Scientist: The binder covers a patch of helix and neighbouring loops on a response regulator receiver domain from Chthonomonas, where two leucines lie among polar and charged side chains.

The target sequence: MNPSSTPTVLIVNPDLLSSSRLESALKSLGWSVITARTQDEALARLHHLTPTLVLINFNIEGLQPLVITERAKSLHPSIKVLGFVSHTRLSEMRPKAQIAGCDKLVANSALQERLPQILAGLFPKRAALKNAK

The starting minibinder, 76 residues long: SSDEEIRTLLKYFAEALKTQPPKMYESLLKQAYGLRKEFPGVDENPEFKRKYNELLKEIKRKVKEERKRRKRLGLN

A model of the two together, with the target as the first chain:
Amino acid sequence: MNPSSTPTVLIVNPDLLSSSRLESALKSLGWSVITARTQDEALARLHHLTPTLVLINFNIEGLQPLVITERAKSLHPSIKVLGFVSHTRLSEMRPKAQIAGCDKLVANSALQERLPQILAGLFPKRAALKNAK
Amino acid sequence: SSDEEIRTLLKYFAEALKTQPPKMYESLLKQAYGLRKEFPGVDENPEFKRKYNELLKEIKRKVKEERKRRKRLGLN
Repeated sequence: MNPSSTPTVLIVNPDLLSSSRLESALKSLGWSVITARTQDEALARLHHLTPTLVLINFNIEGLQPLVITERAKSLHPSIKVLGFVSHTRLSEMRPKAQIAGCDKLVANSALQERLPQILAGLFPKRAALKNAK
Repeated sequence: SSDEEIRTLLKYFAEALKTQPPKMYESLLKQAYGLRKEFPGVDENPEFKRKYNELLKEIKRKVKEERKRRKRLGLN
């Protein structure tokens, strides 16, 4: 990946308020943001573009996040998938997410509080380049 | 700013009404009430208040029509 290019994140999330907050946070961290709010929209986006990161709500009715994860990894294995879910469902969902190819599943609060650190862990080359500047 | 967040969210609600399937309309209604609760500025700016009230009215209408449709089809 060209380190000077703007990375793209696809946010898959029908919850509009959390999507707005995530979009703001990711743009402030230098990401180009594309959104999908339905299962079909997410699958269509993945068919037509290759984001650097897919950020998926695992805790919402109307999505099949494991299917979306599997599709993203099937289309382009280098895509990173970050999921977020309520703290109470994390232990249930983490093994299923791992099997589907999800690179990291975090609690909603962790995403809200530690997004830059989570991204640095997923993209250590990008973090190293940012620190060298 | 709070105003820019409200403007973005009102745009998102308008888009969601056009694109989300009927099974999501109840969720949209709940989210609309959440918007007003989290951002009191919706009621403080007349333009935001007018647009929000239009969107809320339309969401309520879609919810009501979907409930009628499911009842006619025996889906409960």

How do they meet?

Colleague: Every structure and binding change here is a computational prediction, not an observation. From the binder's first helix, L9 and F13 rest against target L16 and L17, Y12 hydrogen-bonds to target E23, and E15 forms a salt bridge with target R37. From its second helix, Q31 hydrogen-bonds to the backbone of target L16, and E38 pairs with target R21. This design is our reference until a mutant betters it.

Scientist: Does A to L at position 16, in the binder's first helix, bring about stronger predicted binding than the reference has?

Colleague: No, predicted binding weakens. Binder A16 only grazes target L16, and with leucine there the binder cannot be placed reliably. There may be too little room for a larger side chain. Alanine stays.

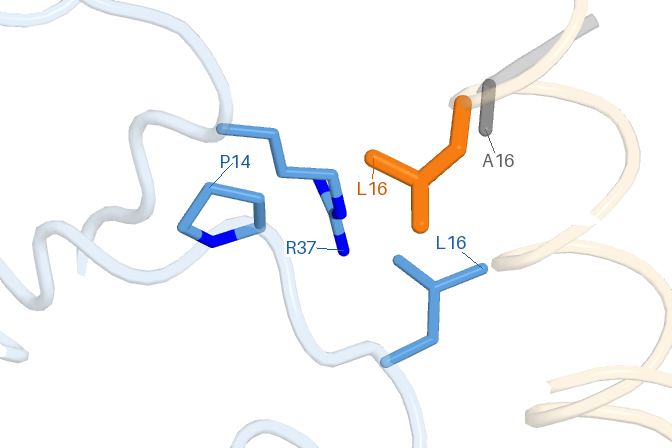
A to L at binder position 16, overlaid on the reference pose, with the old side chain gray, the new one orange, and target P14, L16 and R37 blue. The close-ups each come from a single predicted structure, whose polar contacts are dashed; the discussion ignores those that don't recur across predictions.

Scientist: Is the mutant with F to L at position 39, in a binder loop, expected to bind less well?

Colleague: No, far better binding is predicted. F39 has no lasting contact with the target, whereas leucine brushes target L17 and R21. Elsewhere, binder E5 gains a salt bridge with target R21, and Q31 gains a hydrogen bond to the backbone of target P14, while Y12 and E15 let go of target R37. The smaller residue may let the binder settle differently. This mutant becomes the reference.

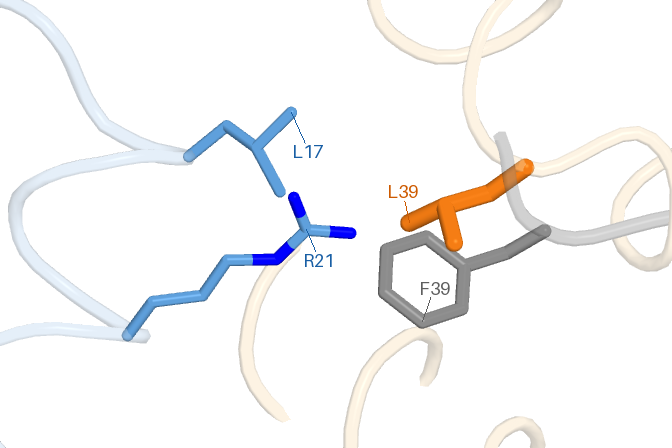
F to L at position 39, with target L17 and R21.

Scientist: If we introduce Q to Y at position 31, in the second helix, should we expect the binder to improve?

Colleague: No, expect a steep decline. Q31 lies against target D15 and hydrogen-bonds to the backbone of target P14 and L16. The mutant has no dependable bound arrangement, probably because a bulky ring cannot reproduce the bonds of a slender amide. Glutamine stays.

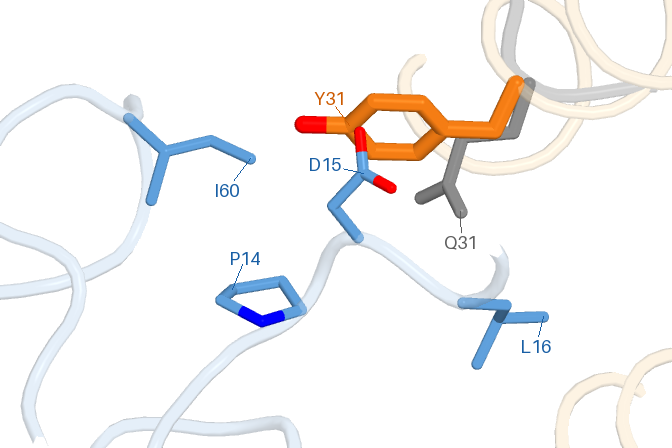
Q to Y at position 31, overlaid on the reference pose, with target P14, D15, L16 and I60.

Scientist: Suppose someone changes Y to K at position 12, in the first helix. Is that an upgrade for binding?

Colleague: Yes, a predicted upgrade. Tyrosine leans on target L16 and S20 and hydrogen-bonds to target E23. Lysine trades these contacts for a salt bridge with E23. Pairing opposite charges seems to outweigh both the lost packing and the closeness of the target's positive R37. K12 joins L39 in the reference.

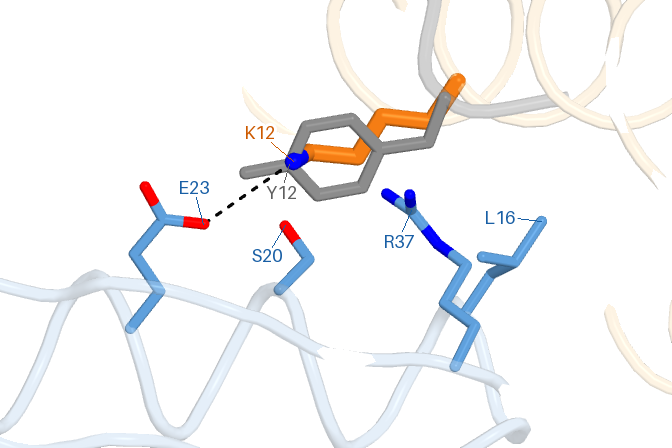
Y to K at position 12, with target L16, S20, E23 and R37.

Scientist: Does L to F at position 35, in the second helix, together with L to F at position 39, leave predicted affinity intact?

Colleague: No, computed affinity drops sharply. Neither residue at position 35 holds a contact with the target. The restored F39 presses on target L17, which leucine only skims, so the contacts do not explain the loss. Neither replacement is kept.

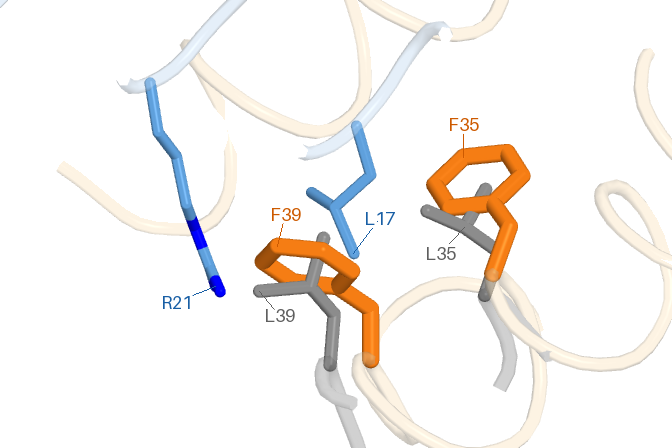
L to F at positions 35 and 39, with target L17 and R21.

Scientist: Is Q to H at position 31 predicted to bring about stronger binding?

Colleague: No, modelled binding weakens greatly, and no convincing complex emerges. Histidine can form hydrogen bonds, but its rigid ring presumably cannot meet the backbone of target P14 and L16 as glutamine does. The reference stands.

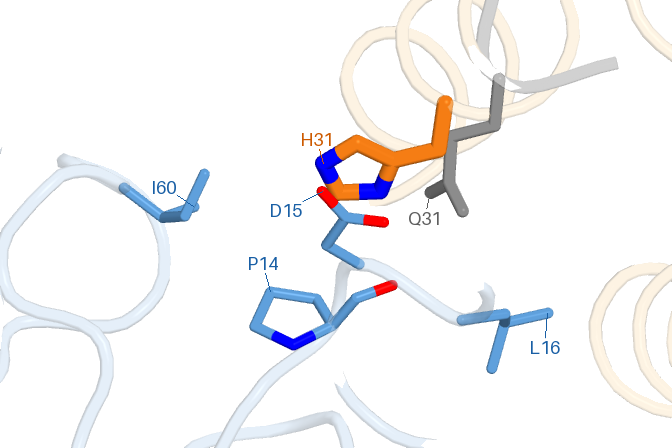
Q to H at position 31, with target P14, D15, L16 and I60.

Scientist: Is weaker binding expected from A to K at binder position 16, combined with L to F at position 39?

Colleague: Yes, much weaker binding is predicted. In the reference, A16 lightly touches target L16, as L39 does target L17 and R21. The mutant's placement is uncertain, and the blame cannot be divided, although the larger side chain also fares worse in the single replacements at both positions. Both changes are dropped.

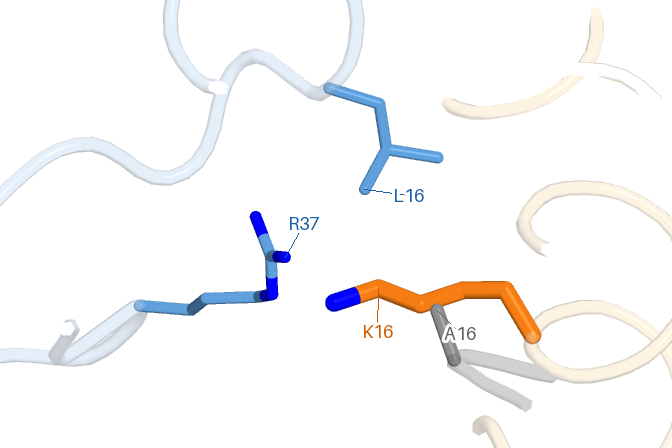
A to K at binder position 16, with target L16 and R37.

Scientist: If we introduce L to G at position 9, in the first helix, should we expect improvement?

Colleague: No, expect a large decline. L9 covers target L16 and L17, while glycine has no side chain to offer them. Binder A16 and L39 move closer to those leucines, but K12 loses its salt bridge with target E23. Lost hydrophobic burial is a likely cause, and glycine may also loosen the helix. Leucine stays.

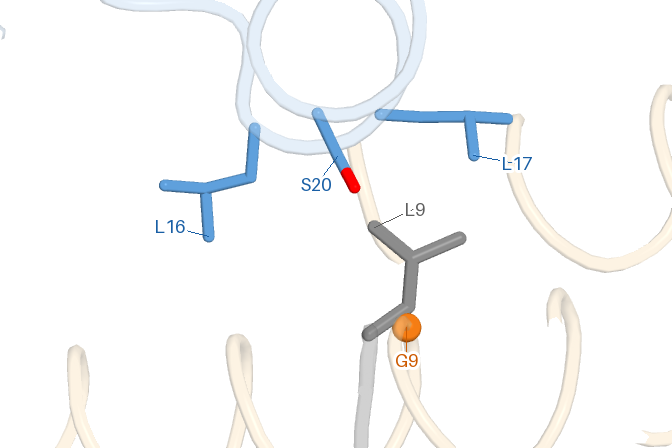
L to G at position 9, with target L16, L17 and S20.

Scientist: Suppose someone changes F to I at position 13, also in the first helix. Is that an upgrade?

Colleague: No, a major downgrade is predicted. F13 sits against target L16, and the isoleucine mutant finds no trustworthy fit. Being hydrophobic is apparently insufficient here, and the ring's reach or flat face may matter. Phenylalanine stays.

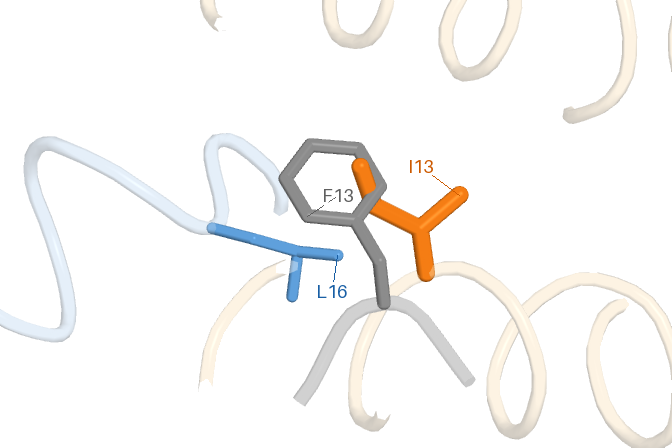
F to I at position 13, with target L16.

Scientist: Does F to Y at position 13 leave computed affinity intact?

Colleague: No, predicted affinity drops. Tyrosine keeps the contact with target L16 and adds a hydrogen bond to the backbone of target L17, a residue that binder L35 and L39 now also lean on. These gains do not account for a decline, though burying a hydroxyl may cost more than its bond repays. The reference keeps F13.

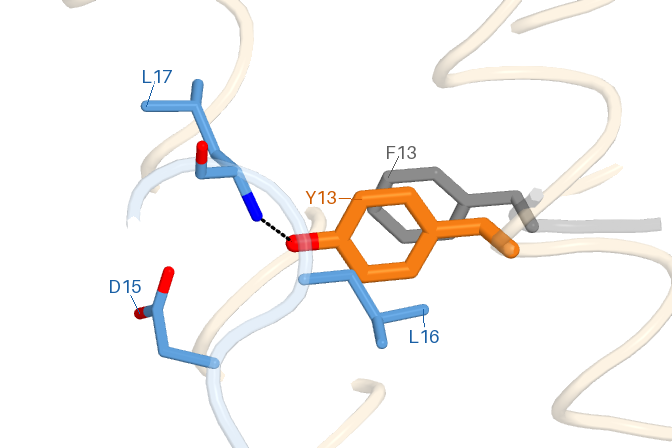
F to Y at position 13, with target D15, L16 and L17.

Scientist: Does L to I at position 9, with S to E at position 27 in the second helix, bring about stronger predicted binding?

Colleague: No, computed binding roughly matches the reference. Isoleucine covers target L16 and L17 as leucine does, and binder L35 gains contact with target L17. Neither serine nor glutamate at position 27 engages the target steadily. Position 9 seems to tolerate a similar hydrophobic residue, but the pair is not carried forward.

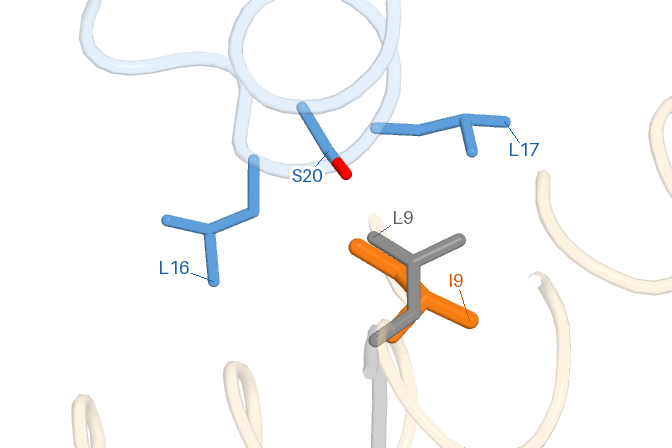
L to I at position 9, with target L16, L17 and S20.

Scientist: Would the mutant with L to S at position 9 be expected to bind less well?

Colleague: Yes, weaker binding is predicted. Where leucine spans target L16 and L17, serine scarcely reaches L17. Binder E5 and L35 pick up contacts with that residue, but these apparently cannot make up for a small polar side chain facing a greasy patch. L9 remains.

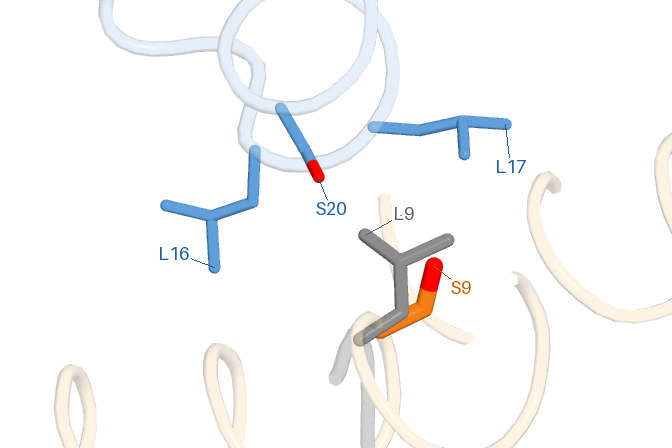
L to S at position 9, with target L16, L17 and S20.

Scientist: If we introduce F to Y at position 13 and Q to L at position 31, should we expect improvement?

Colleague: No, expect a severe decline, with no well-defined binding position. Leucine's side chain cannot make glutamine's hydrogen bonds to the backbone of target P14 and L16. Since tyrosine alone does less harm, the replacement at position 31 probably adds to the damage. Neither is adopted.

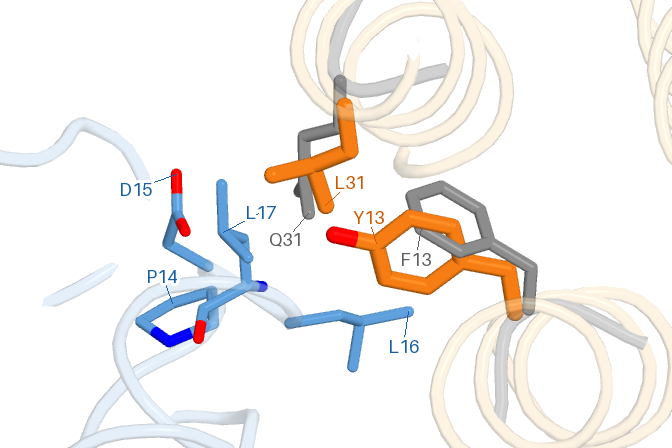
Q to L at position 31 and F to Y at position 13, overlaid on the reference pose, with target P14, D15, L16 and L17.

Scientist: Suppose someone changes E to N at position 5, in the first helix. Is that an upgrade?

Colleague: No, a large predicted downgrade. E5 forms a salt bridge with target R21, and with asparagine it is unclear how the binder would sit. Being shorter and uncharged, asparagine likely forfeits that anchor. Glutamate stays.

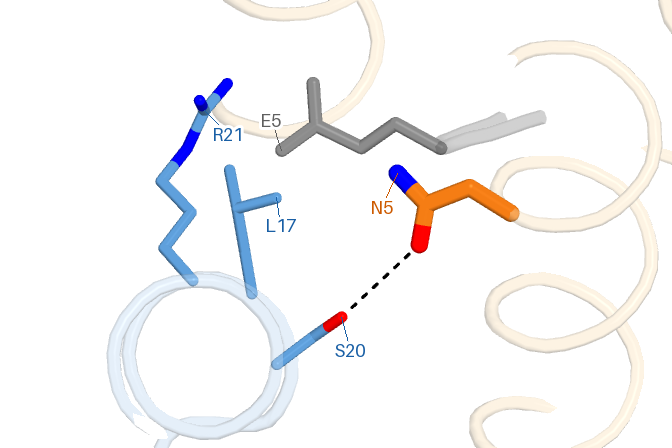
E to N at position 5, with target L17, S20 and R21.

Scientist: Does Q to G at position 20, in the loop after the binder's first helix, together with L to F at position 35, leave modelled affinity intact?

Colleague: No, predicted affinity actually increases. Q20 hardly meets target R37, whereas glycine hydrogen-bonds to it through its own backbone, perhaps because it allows a different turn. Binder A16 now rests on R37 too, and K12 is no longer near that like charge. F35 makes no stable target contact, but neither replacement is tested alone, so neither can claim the credit. Both enter the reference.

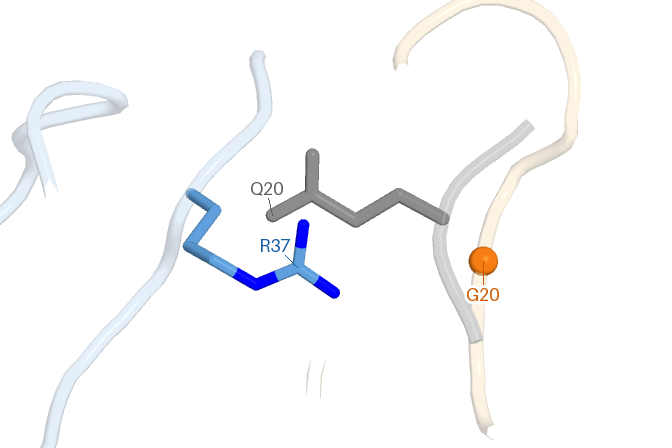
Q to G at binder position 20, with target R37.

Scientist: Is E to D at position 5 predicted to bring about stronger binding?

Colleague: No, modelled binding weakens greatly. E5 lies along target R21 and pairs with its charge, while aspartate keeps no consistent hold on the target. It has the same charge but is one carbon shorter, so reach appears to matter. E5 is retained.

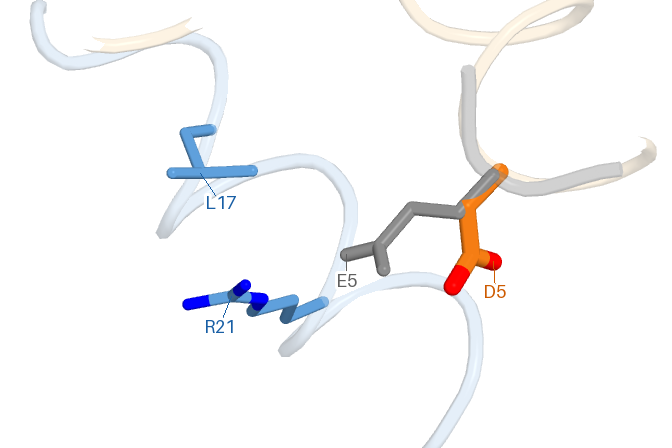
E to D at position 5, with target L17 and R21.

Scientist: Which design comes out best overall?

Colleague: The one carrying Y to K at position 12, Q to G at position 20, L to F at position 35 and F to L at position 39. It is predicted to bind far better than the starting design, and its interface is modelled with confidence.

Its sequence: SSDEEIRTLLKKFAEALKTGPPKMYESLLKQAYGFRKELPGVDENPEFKRKYNELLKEIKRKVKEERKRRKRLGLN

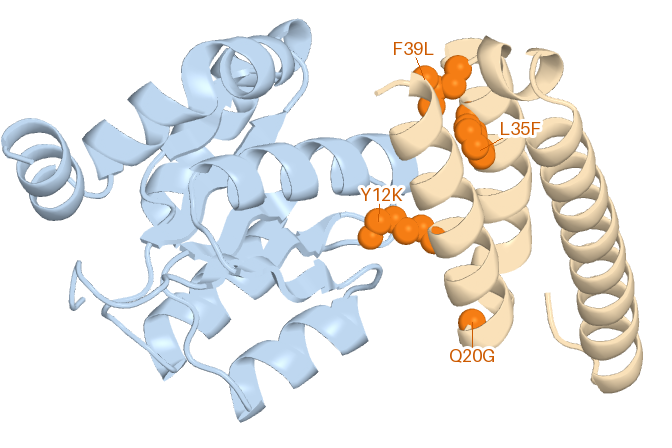
The whole final complex, with the target pale blue, the binder pale orange, and side chains that differ from the start as orange spheres.

Scientist: So what does this target want from a binder?

Colleague: The predictions favor hydrophobic cover for target L16 and L17, with leucine or perhaps isoleucine at binder position 9 and phenylalanine at 13. They favor glutamine at 31 for bonding to the target's backbone. Around that core, they favor complementary charges: glutamate at 5 for target R21, which binder E38 also engages, and lysine at 12 for target E23. Leucine is preferred at 39, and glycine at 20, whose backbone meets target R37, does well when accompanied by phenylalanine at 35.

They argue against glycine or serine at binder position 9, isoleucine or tyrosine at 13, larger residues in place of alanine at 16, rings or leucine at 31, phenylalanine at 39, and a shorter side chain at 5, even one that keeps the charge.